The binder covered a largely helical surface of PatD, the heterocyst frequency control protein from Nostocales: a hydrophobic strip bordered by basic side chains, a short loop, and part of the following helix.

Target: MSLNREKYQALANLLGQLHSDATNNLLEAATLRSRLASLQQFFGQQIAPLTEVESREQSYRTEISKQLRLLEIDVMFFQGARQQSTAQARLETICDRLTTLVQYCDAILQP

Starting minibinder: MSKDWKELKKQAFDENYDKMFDDLKNEFPNASDKEIKKVLKEFKKKFDSADEDGLAETLFKLIKELREELEAQ

Here is the predicted structure of the unmutated complex.
Amino acid sequence: MSLNREKYQALANLLGQLHSDATNNLLEAATLRSRLASLQQFFGQQIAPLTEVESREQSYRTEISKQLRLLEIDVMFFQGARQQSTAQARLETICDRLTTLVQYCDAILQP
Amino acid sequence: MSKDWKELKKQAFDENYDKMFDDLKNEFPNASDKEIKKVLKEFKKKFDSADEDGLAETLFKLIKELREELEAQ
Repeated sequence: MSLNREKYQALANLLGQLHSDATNNLLEAATLRSRLASLQQFFGQQIAPLTEVESREQSYRTEISKQLRLLEIDVMFFQGARQQSTAQARLETICDRLTTLVQYCDAILQP
Repeated sequence: MSKDWKELKKQAFDENYDKMFDDLKNEFPNASDKEIKKVLKEFKKKFDSADEDGLAETLFKLIKELREELEAQ
């Protein structure tokens, strides 16, 4: 279990770093999309193949996978926004989804 | 997986439709509601047919083309 916990902790750390940078408006849309692609690759390579997981953990993994795909699309629409108010609203949606993703990782990490 | 991806694309488009409409209306105030809806309908057709692997680049290109079409009006 400790190796699996390290992987969920690593994902939570990456999500939290992205959340912090996005909250401070520090990222261009292209950079945000690139970092999200790295997160998806990490999840697909390190977390999705894990076996012998309990039903609760499997449910969270399924939801994390769905939220990462939706986040990818959210970032694409953020990239397309030209007005500051629209860009800010889409960025807030992205940050809320990142918070939810961190909460899912934290839930898996609780005994 | 491709079935799940198509449903997620549809959900994402439906969630963003009103935002895109408002965005375009603010950006192109002389465009009628009908013109904006027509362009978004054509956008949706291309968005729905986009490959899973190339969606990000395809979406960026489609948004740019959508704006260019409204600018030509």

All structures and binding effects described here were computed, and none was measured. The 73-residue binder laid its first and third helices along the target's Leu70, Ile73, Met76 and Phe77, with acidic residues reaching target Arg69 and Arg82 at either end. Each mutant was made from, and compared with, the best design so far.

## Ala12→Val

Ala12, in the binder's first helix, rested against target Ile73. With valine, computed binding went up, and the mutation was kept. Val12 met the same isoleucine, its extra methyl groups probably filling the space better.

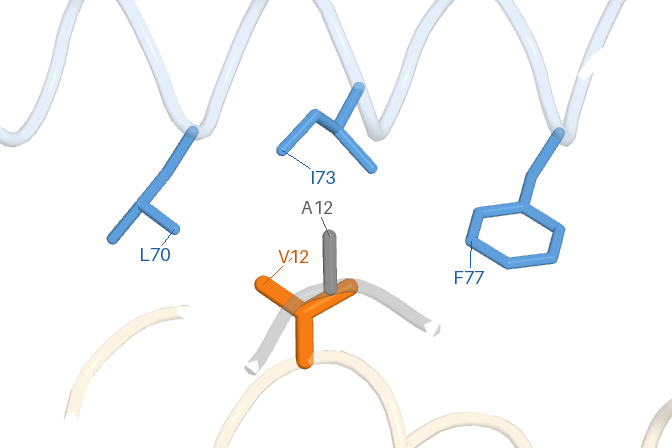
Ala12→Val, with the old side chain gray, the new one orange, and target Leu70, Ile73 and Phe77 blue. Only one of the repeated predictions is pictured each time, with dashes for its possible hydrogen bonds; only those that persist from model to model count as bonds in the text.

## Asp23→Ser

Farther along that helix, Asp23 hydrogen-bonded to target Gln83 and Thr86. The predicted effect of serine was strongly negative. The binder could no longer be placed reliably; perhaps serine was too short for those bonds, or this basic region favored an acid.

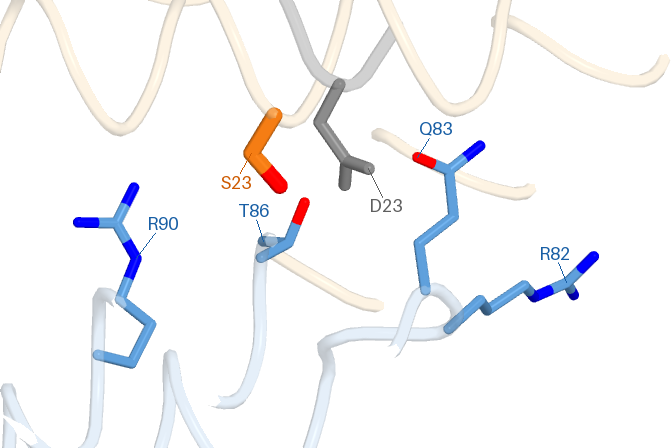
Asp23→Ser beside target Arg82, Gln83, Thr86 and Arg90.

## Met20→Asp

The binder's Met20, also in the first helix, lay against target Phe77. Aspartate sent computed binding sharply down. No convincing arrangement emerged, plausibly because burying a carboxylate against an aromatic ring is costly.

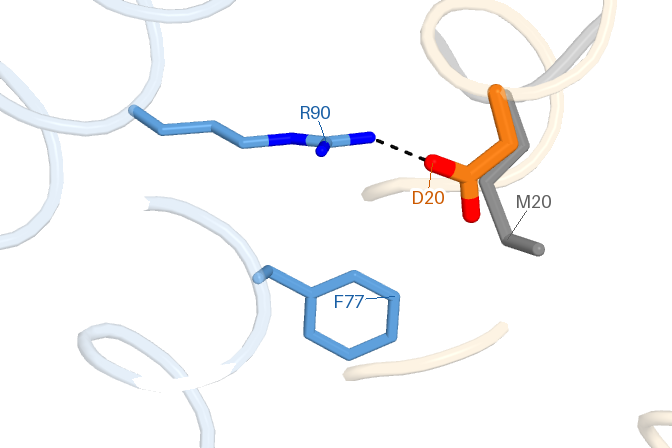
Met20→Asp near target Phe77 and Arg90.

## Glu52→Ala

From a binder loop, Glu52 held target Arg69 through a salt bridge, packing and a backbone hydrogen bond. Alanine had a negative predicted effect. The mutant's placement was uncertain, and losing the charge pair was a likely cause.

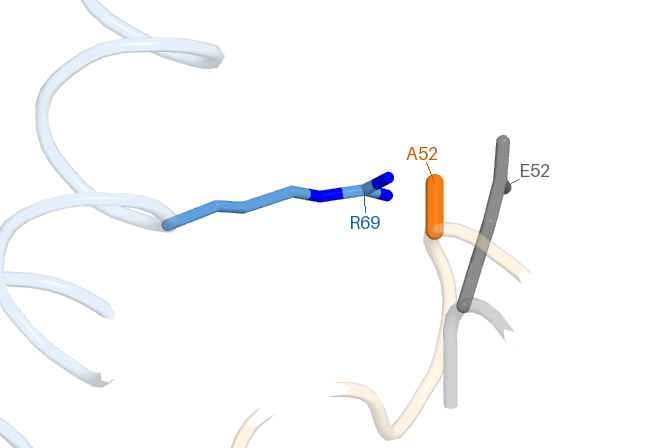
Glu52→Ala with target Arg69.

## Leu59→Val

Leu59, in the binder's third helix, touched target Phe77. Computed binding rose with valine, which was carried forward alongside Val12. Val59 contacted both Met76 and Phe77 of the target, while binder Val12 traded target Ile73 for Phe77. The shorter side chain may have let the helices settle more comfortably.

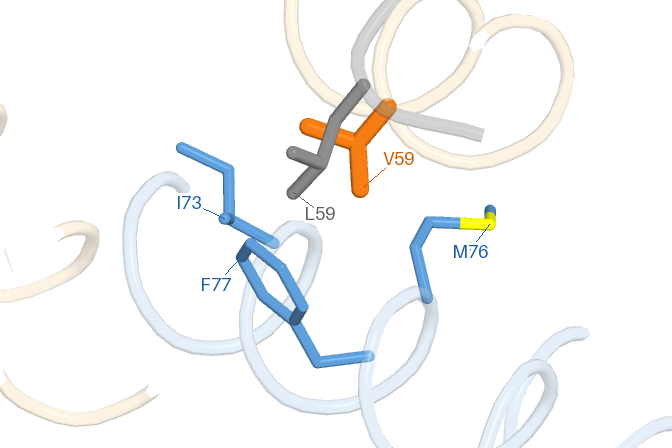
Leu59→Val among target Ile73, Met76 and Phe77.

## Ala56→Thr

A turn earlier, binder Ala56 nestled among target Glu72, Ile73 and Met76. The predicted effect of threonine was negative. It lost the Ile73 contact, and contacts along the binder's first helix rearranged, suggesting that a larger, polar group fitted this spot poorly.

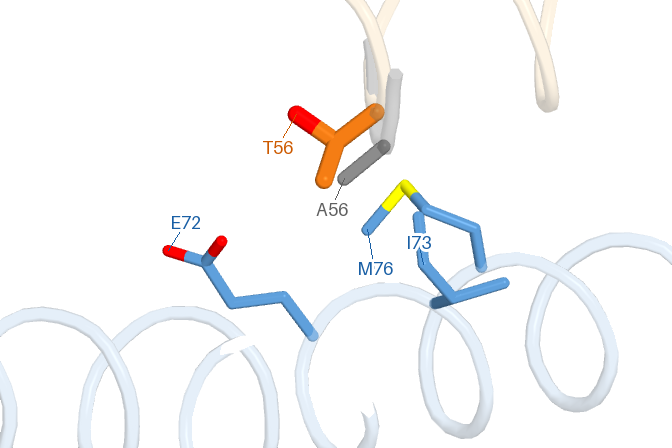
Ala56→Thr facing target Glu72, Ile73 and Met76.

## Asp53→Leu

The binder's loop residue Asp53 formed a salt bridge with target Arg69. Leucine left computed binding essentially unchanged and was not kept. It only grazed the arginine, and binder Glu52 lost its bridge too. The contacts did not explain why this cost so little.

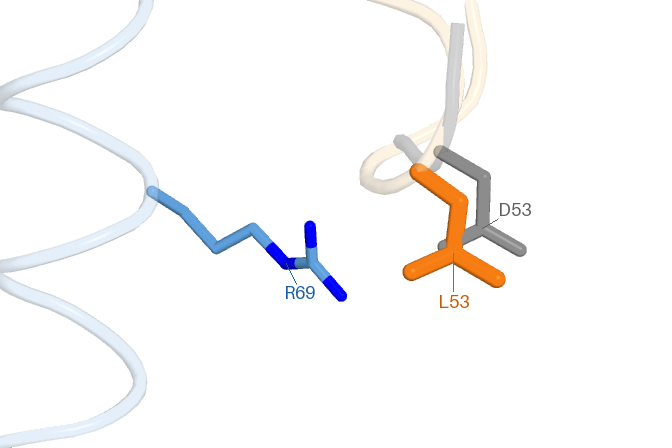
Asp53→Leu next to target Arg69.

## Asn16→Leu

In the binder's first helix, Asn16 touched target Phe77 and hydrogen-bonded to target Arg90. Computed binding went down with leucine. The binder shifted, bringing Leu16 against target Leu70 and Ile73 instead. The amide's hydrogen bond may have helped hold the helix in register.

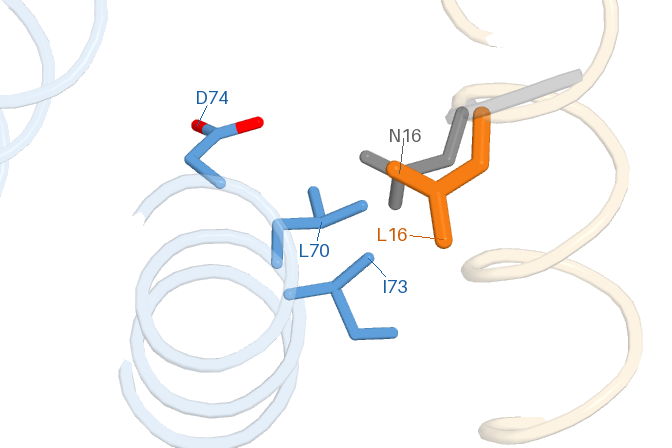
Asn16→Leu near target Leu70, Ile73 and Asp74, with the old binder superimposed on the new pose.

## Asp22→His

Asp22, in the same helix, had a backbone hydrogen bond with target Gln83. The predicted effect of histidine was neutral, so aspartate stayed. His22 found no lasting partner and the binder moved; a new salt bridge between binder Glu15 and target Arg97 may have helped offset the lost contacts.

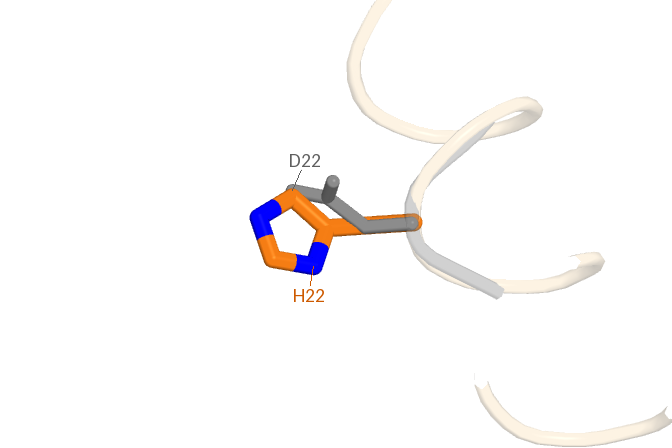
Asp22→His, with the old binder superimposed on the new pose and no target residue near enough to draw.

## Ile63→Lys

The binder's Ile63 covered target Phe77 and Gly80 from the third helix. With lysine, computed binding fell steeply. The complex had no well-defined geometry, probably because a charged amine suited this nonpolar patch badly.

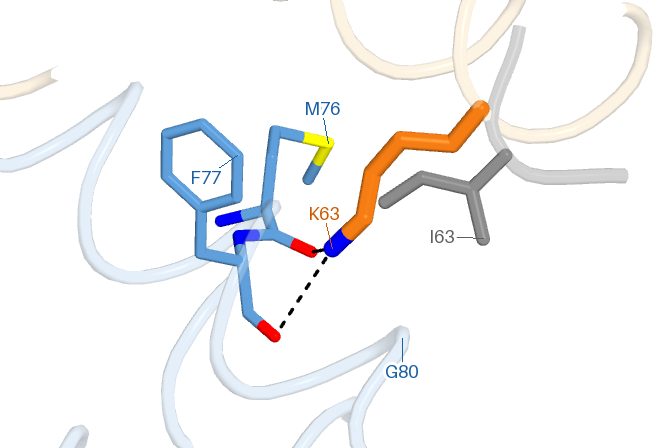
Ile63→Lys by target Met76, Phe77 and Gly80.

## Lys3→Glu

Near the binder's amino terminus, Lys3 shared a backbone hydrogen bond with target Lys66. Glutamate's predicted effect was negative. It made no persistent contact with the target, despite a charge complementary to Lys66, and the contacts offered little further explanation.

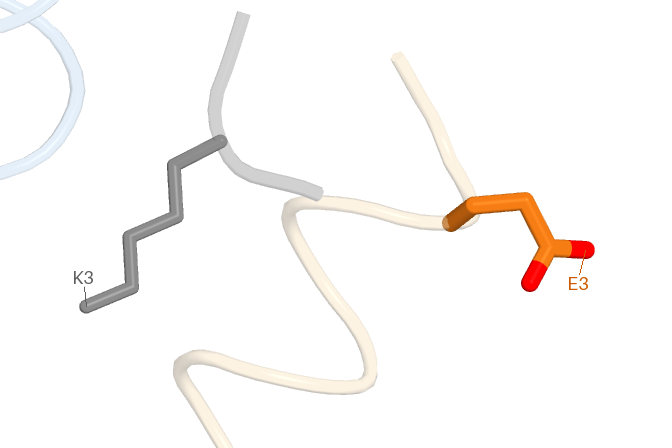
Lys3→Glu, with the old binder overlaid on the new pose and no target residue within drawing range.

## Phe47→Arg

Phe47 reached from the binder's second helix to target Phe77. Arginine brought a large drop in computed binding. No dependable placement was found. The charge presumably spoiled the aromatic contact and may also have disturbed the binder's own core.

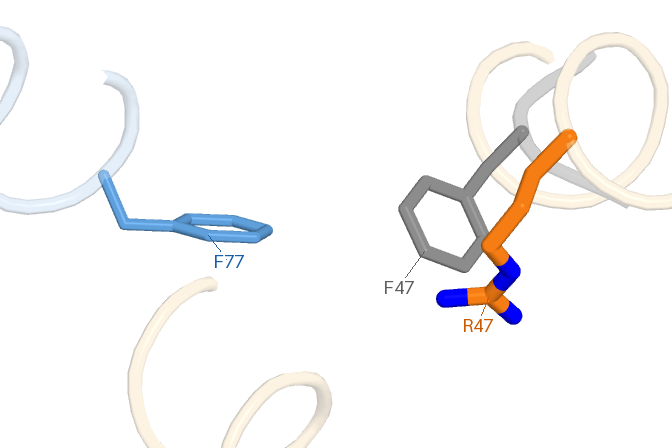
Phe47→Arg with target Phe77, the mutant overlaid on the earlier design's pose.

## Phe60→Val

In the binder's third helix, Phe60 leaned on target Met76 and Gln79. Computed binding stayed about level with valine, and phenylalanine was retained. Val60 still reached Met76, which apparently sufficed in this arrangement.

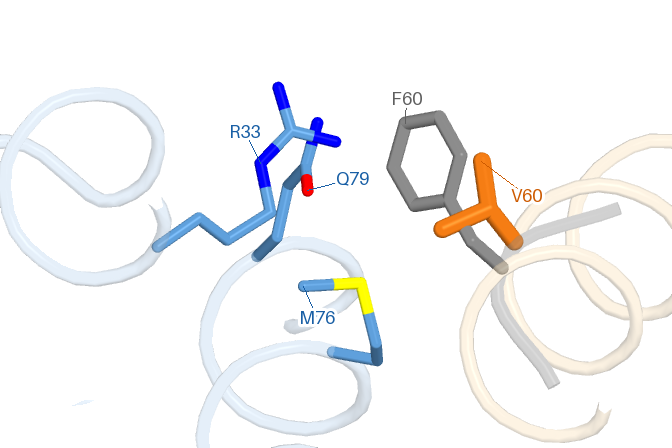
Phe60→Val with target Arg33, Met76 and Gln79.

## Arg67→Gln

Late in that helix, Arg67 hydrogen-bonded to the backbone of target Gly80 and lay against the like-charged target Arg82. The predicted effect of glutamine was strongly positive, and it joined Val12 and Val59 in the best design so far. Gln67 preserved both contacts without the charge, so relief of repulsion was the likely reason. The binder also shifted, bringing its Gln11 onto target Lys66 and Leu70.

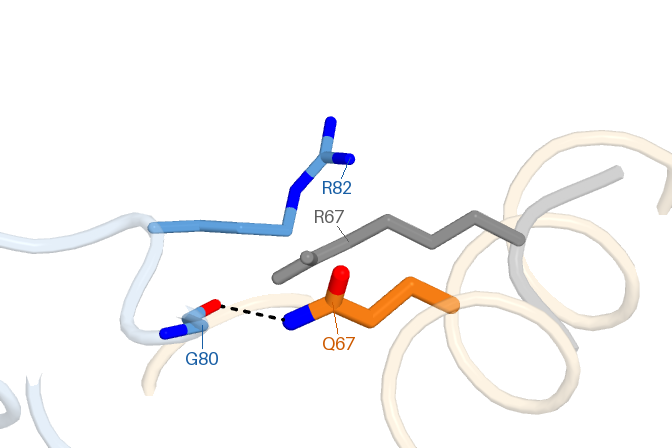
Arg67→Gln beside target Gly80 and Arg82.

## Glu27→Ile

At the end of the binder's first helix, Glu27 hydrogen-bonded to target Thr86 and to the backbone of target Arg82 and Gln83. Computed binding went far down with isoleucine. The binder lacked a reliable position, probably because a hydrocarbon side chain could not replace those bonds around the target's loop.

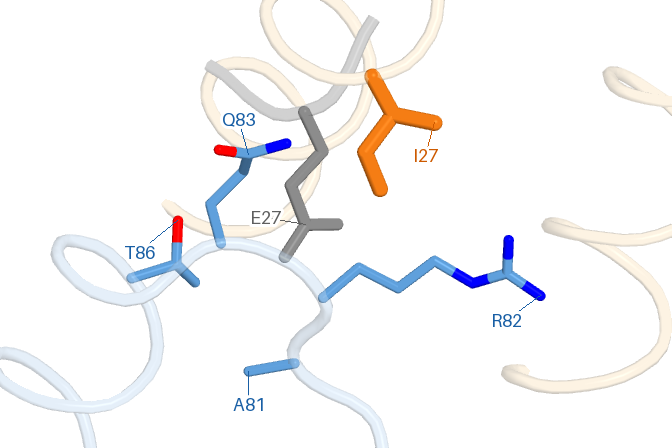
Glu27→Ile at target Ala81, Arg82, Gln83 and Thr86.

## Glu52→Ala with Gln67 present

Binder Glu52 still formed a salt bridge with target Arg69. In this background, too, alanine lowered computed binding. Ala52 made a backbone hydrogen bond with the arginine, which seemed a poor substitute for the charge pair.

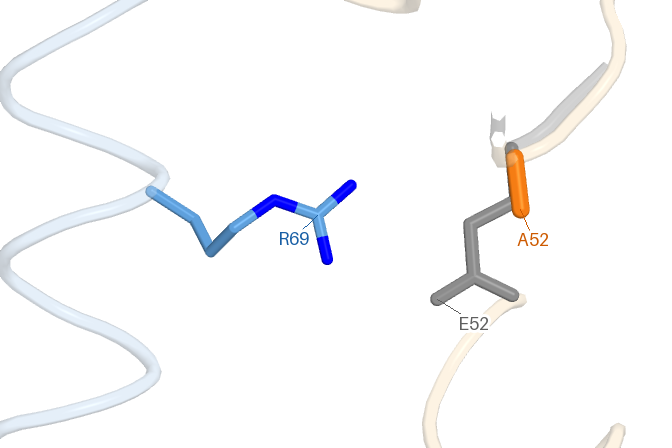
Glu52→Ala alongside target Arg69.

## Gln11→Trp

Gln11, in the binder's first helix, now hydrogen-bonded to target Lys66 and touched target Leu70. Tryptophan had a strongly negative predicted effect. The ring contacted both residues, but the hydrogen bond disappeared, as did the bridge from binder Glu52 to target Arg69. Bulk apparently could not make up for those polar interactions.

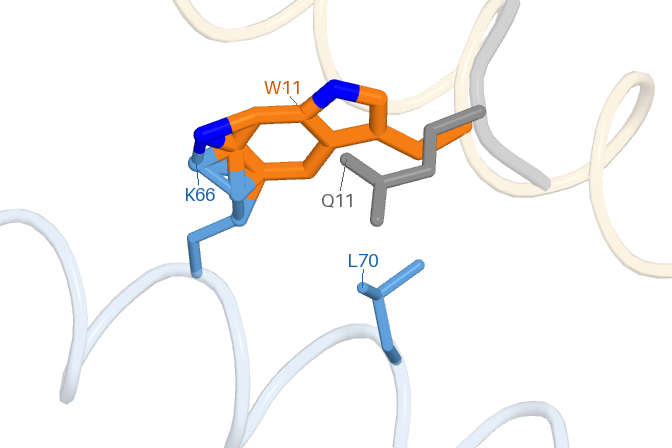
Gln11→Trp against target Lys66 and Leu70.

## Phe60→Val with Gln67 present

Binder Phe60 now spanned target Met76, Gln79 and Gly80. This time valine drove computed binding sharply down. It kept Met76 and Gln79 but missed Gly80, while binder Glu27 lost target Thr86 and binder Val59 lost target Ile73. The shift that accompanied Gln67 may have made the large ring more important.

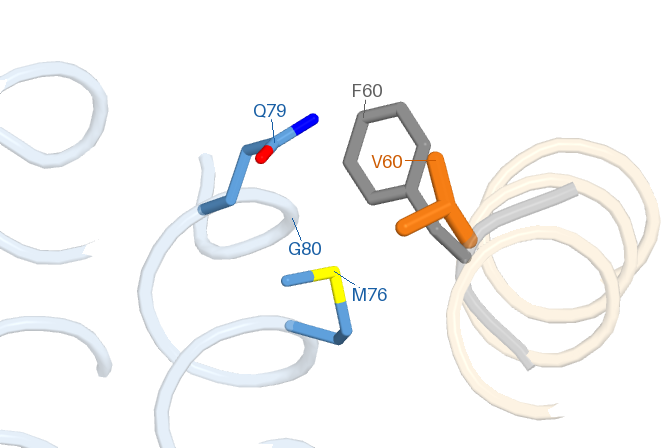
Phe60→Val near target Met76, Gln79 and Gly80.

## The best design and what PatD favors

The best design overall carried Ala12→Val, Leu59→Val and Arg67→Gln. Its predicted binding was far better than that of the start, and its interface was modelled with confidence.

Final sequence: MSKDWKELKKQVFDENYDKMFDDLKNEFPNASDKEIKKVLKEFKKKFDSADEDGLAETVFKLIKELQEELEAQ

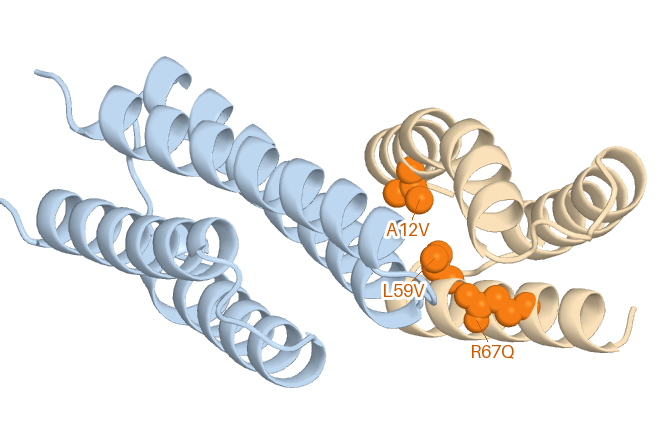
The whole final complex, with the target pale blue, the binder pale orange and side chains differing from the start as orange spheres.

The predictions favored a nonpolar center over the target's Ile73, Met76 and Phe77, with closely matched sizes: valine at binder positions 12 and 59, a small alanine at 56, and the larger Met20, Phe47 and Ile63. Introducing charge at any of those last three was very costly. Binder position 60 preferred its aromatic ring once Gln67 was present, so tolerance in one background did not guarantee it in another.

Around that center, the predictions favored acids at binder positions 23 and 27, facing the target's loop, Thr86 and Arg90, and at 52, facing target Arg69. They also favored hydrogen-bonding amides at binder positions 11, 16 and 67, paired respectively with target Lys66, Arg90 and the Gly80 backbone. They argued against trading these polar side chains for hydrophobic ones, and against placing a positive charge beside target Arg82.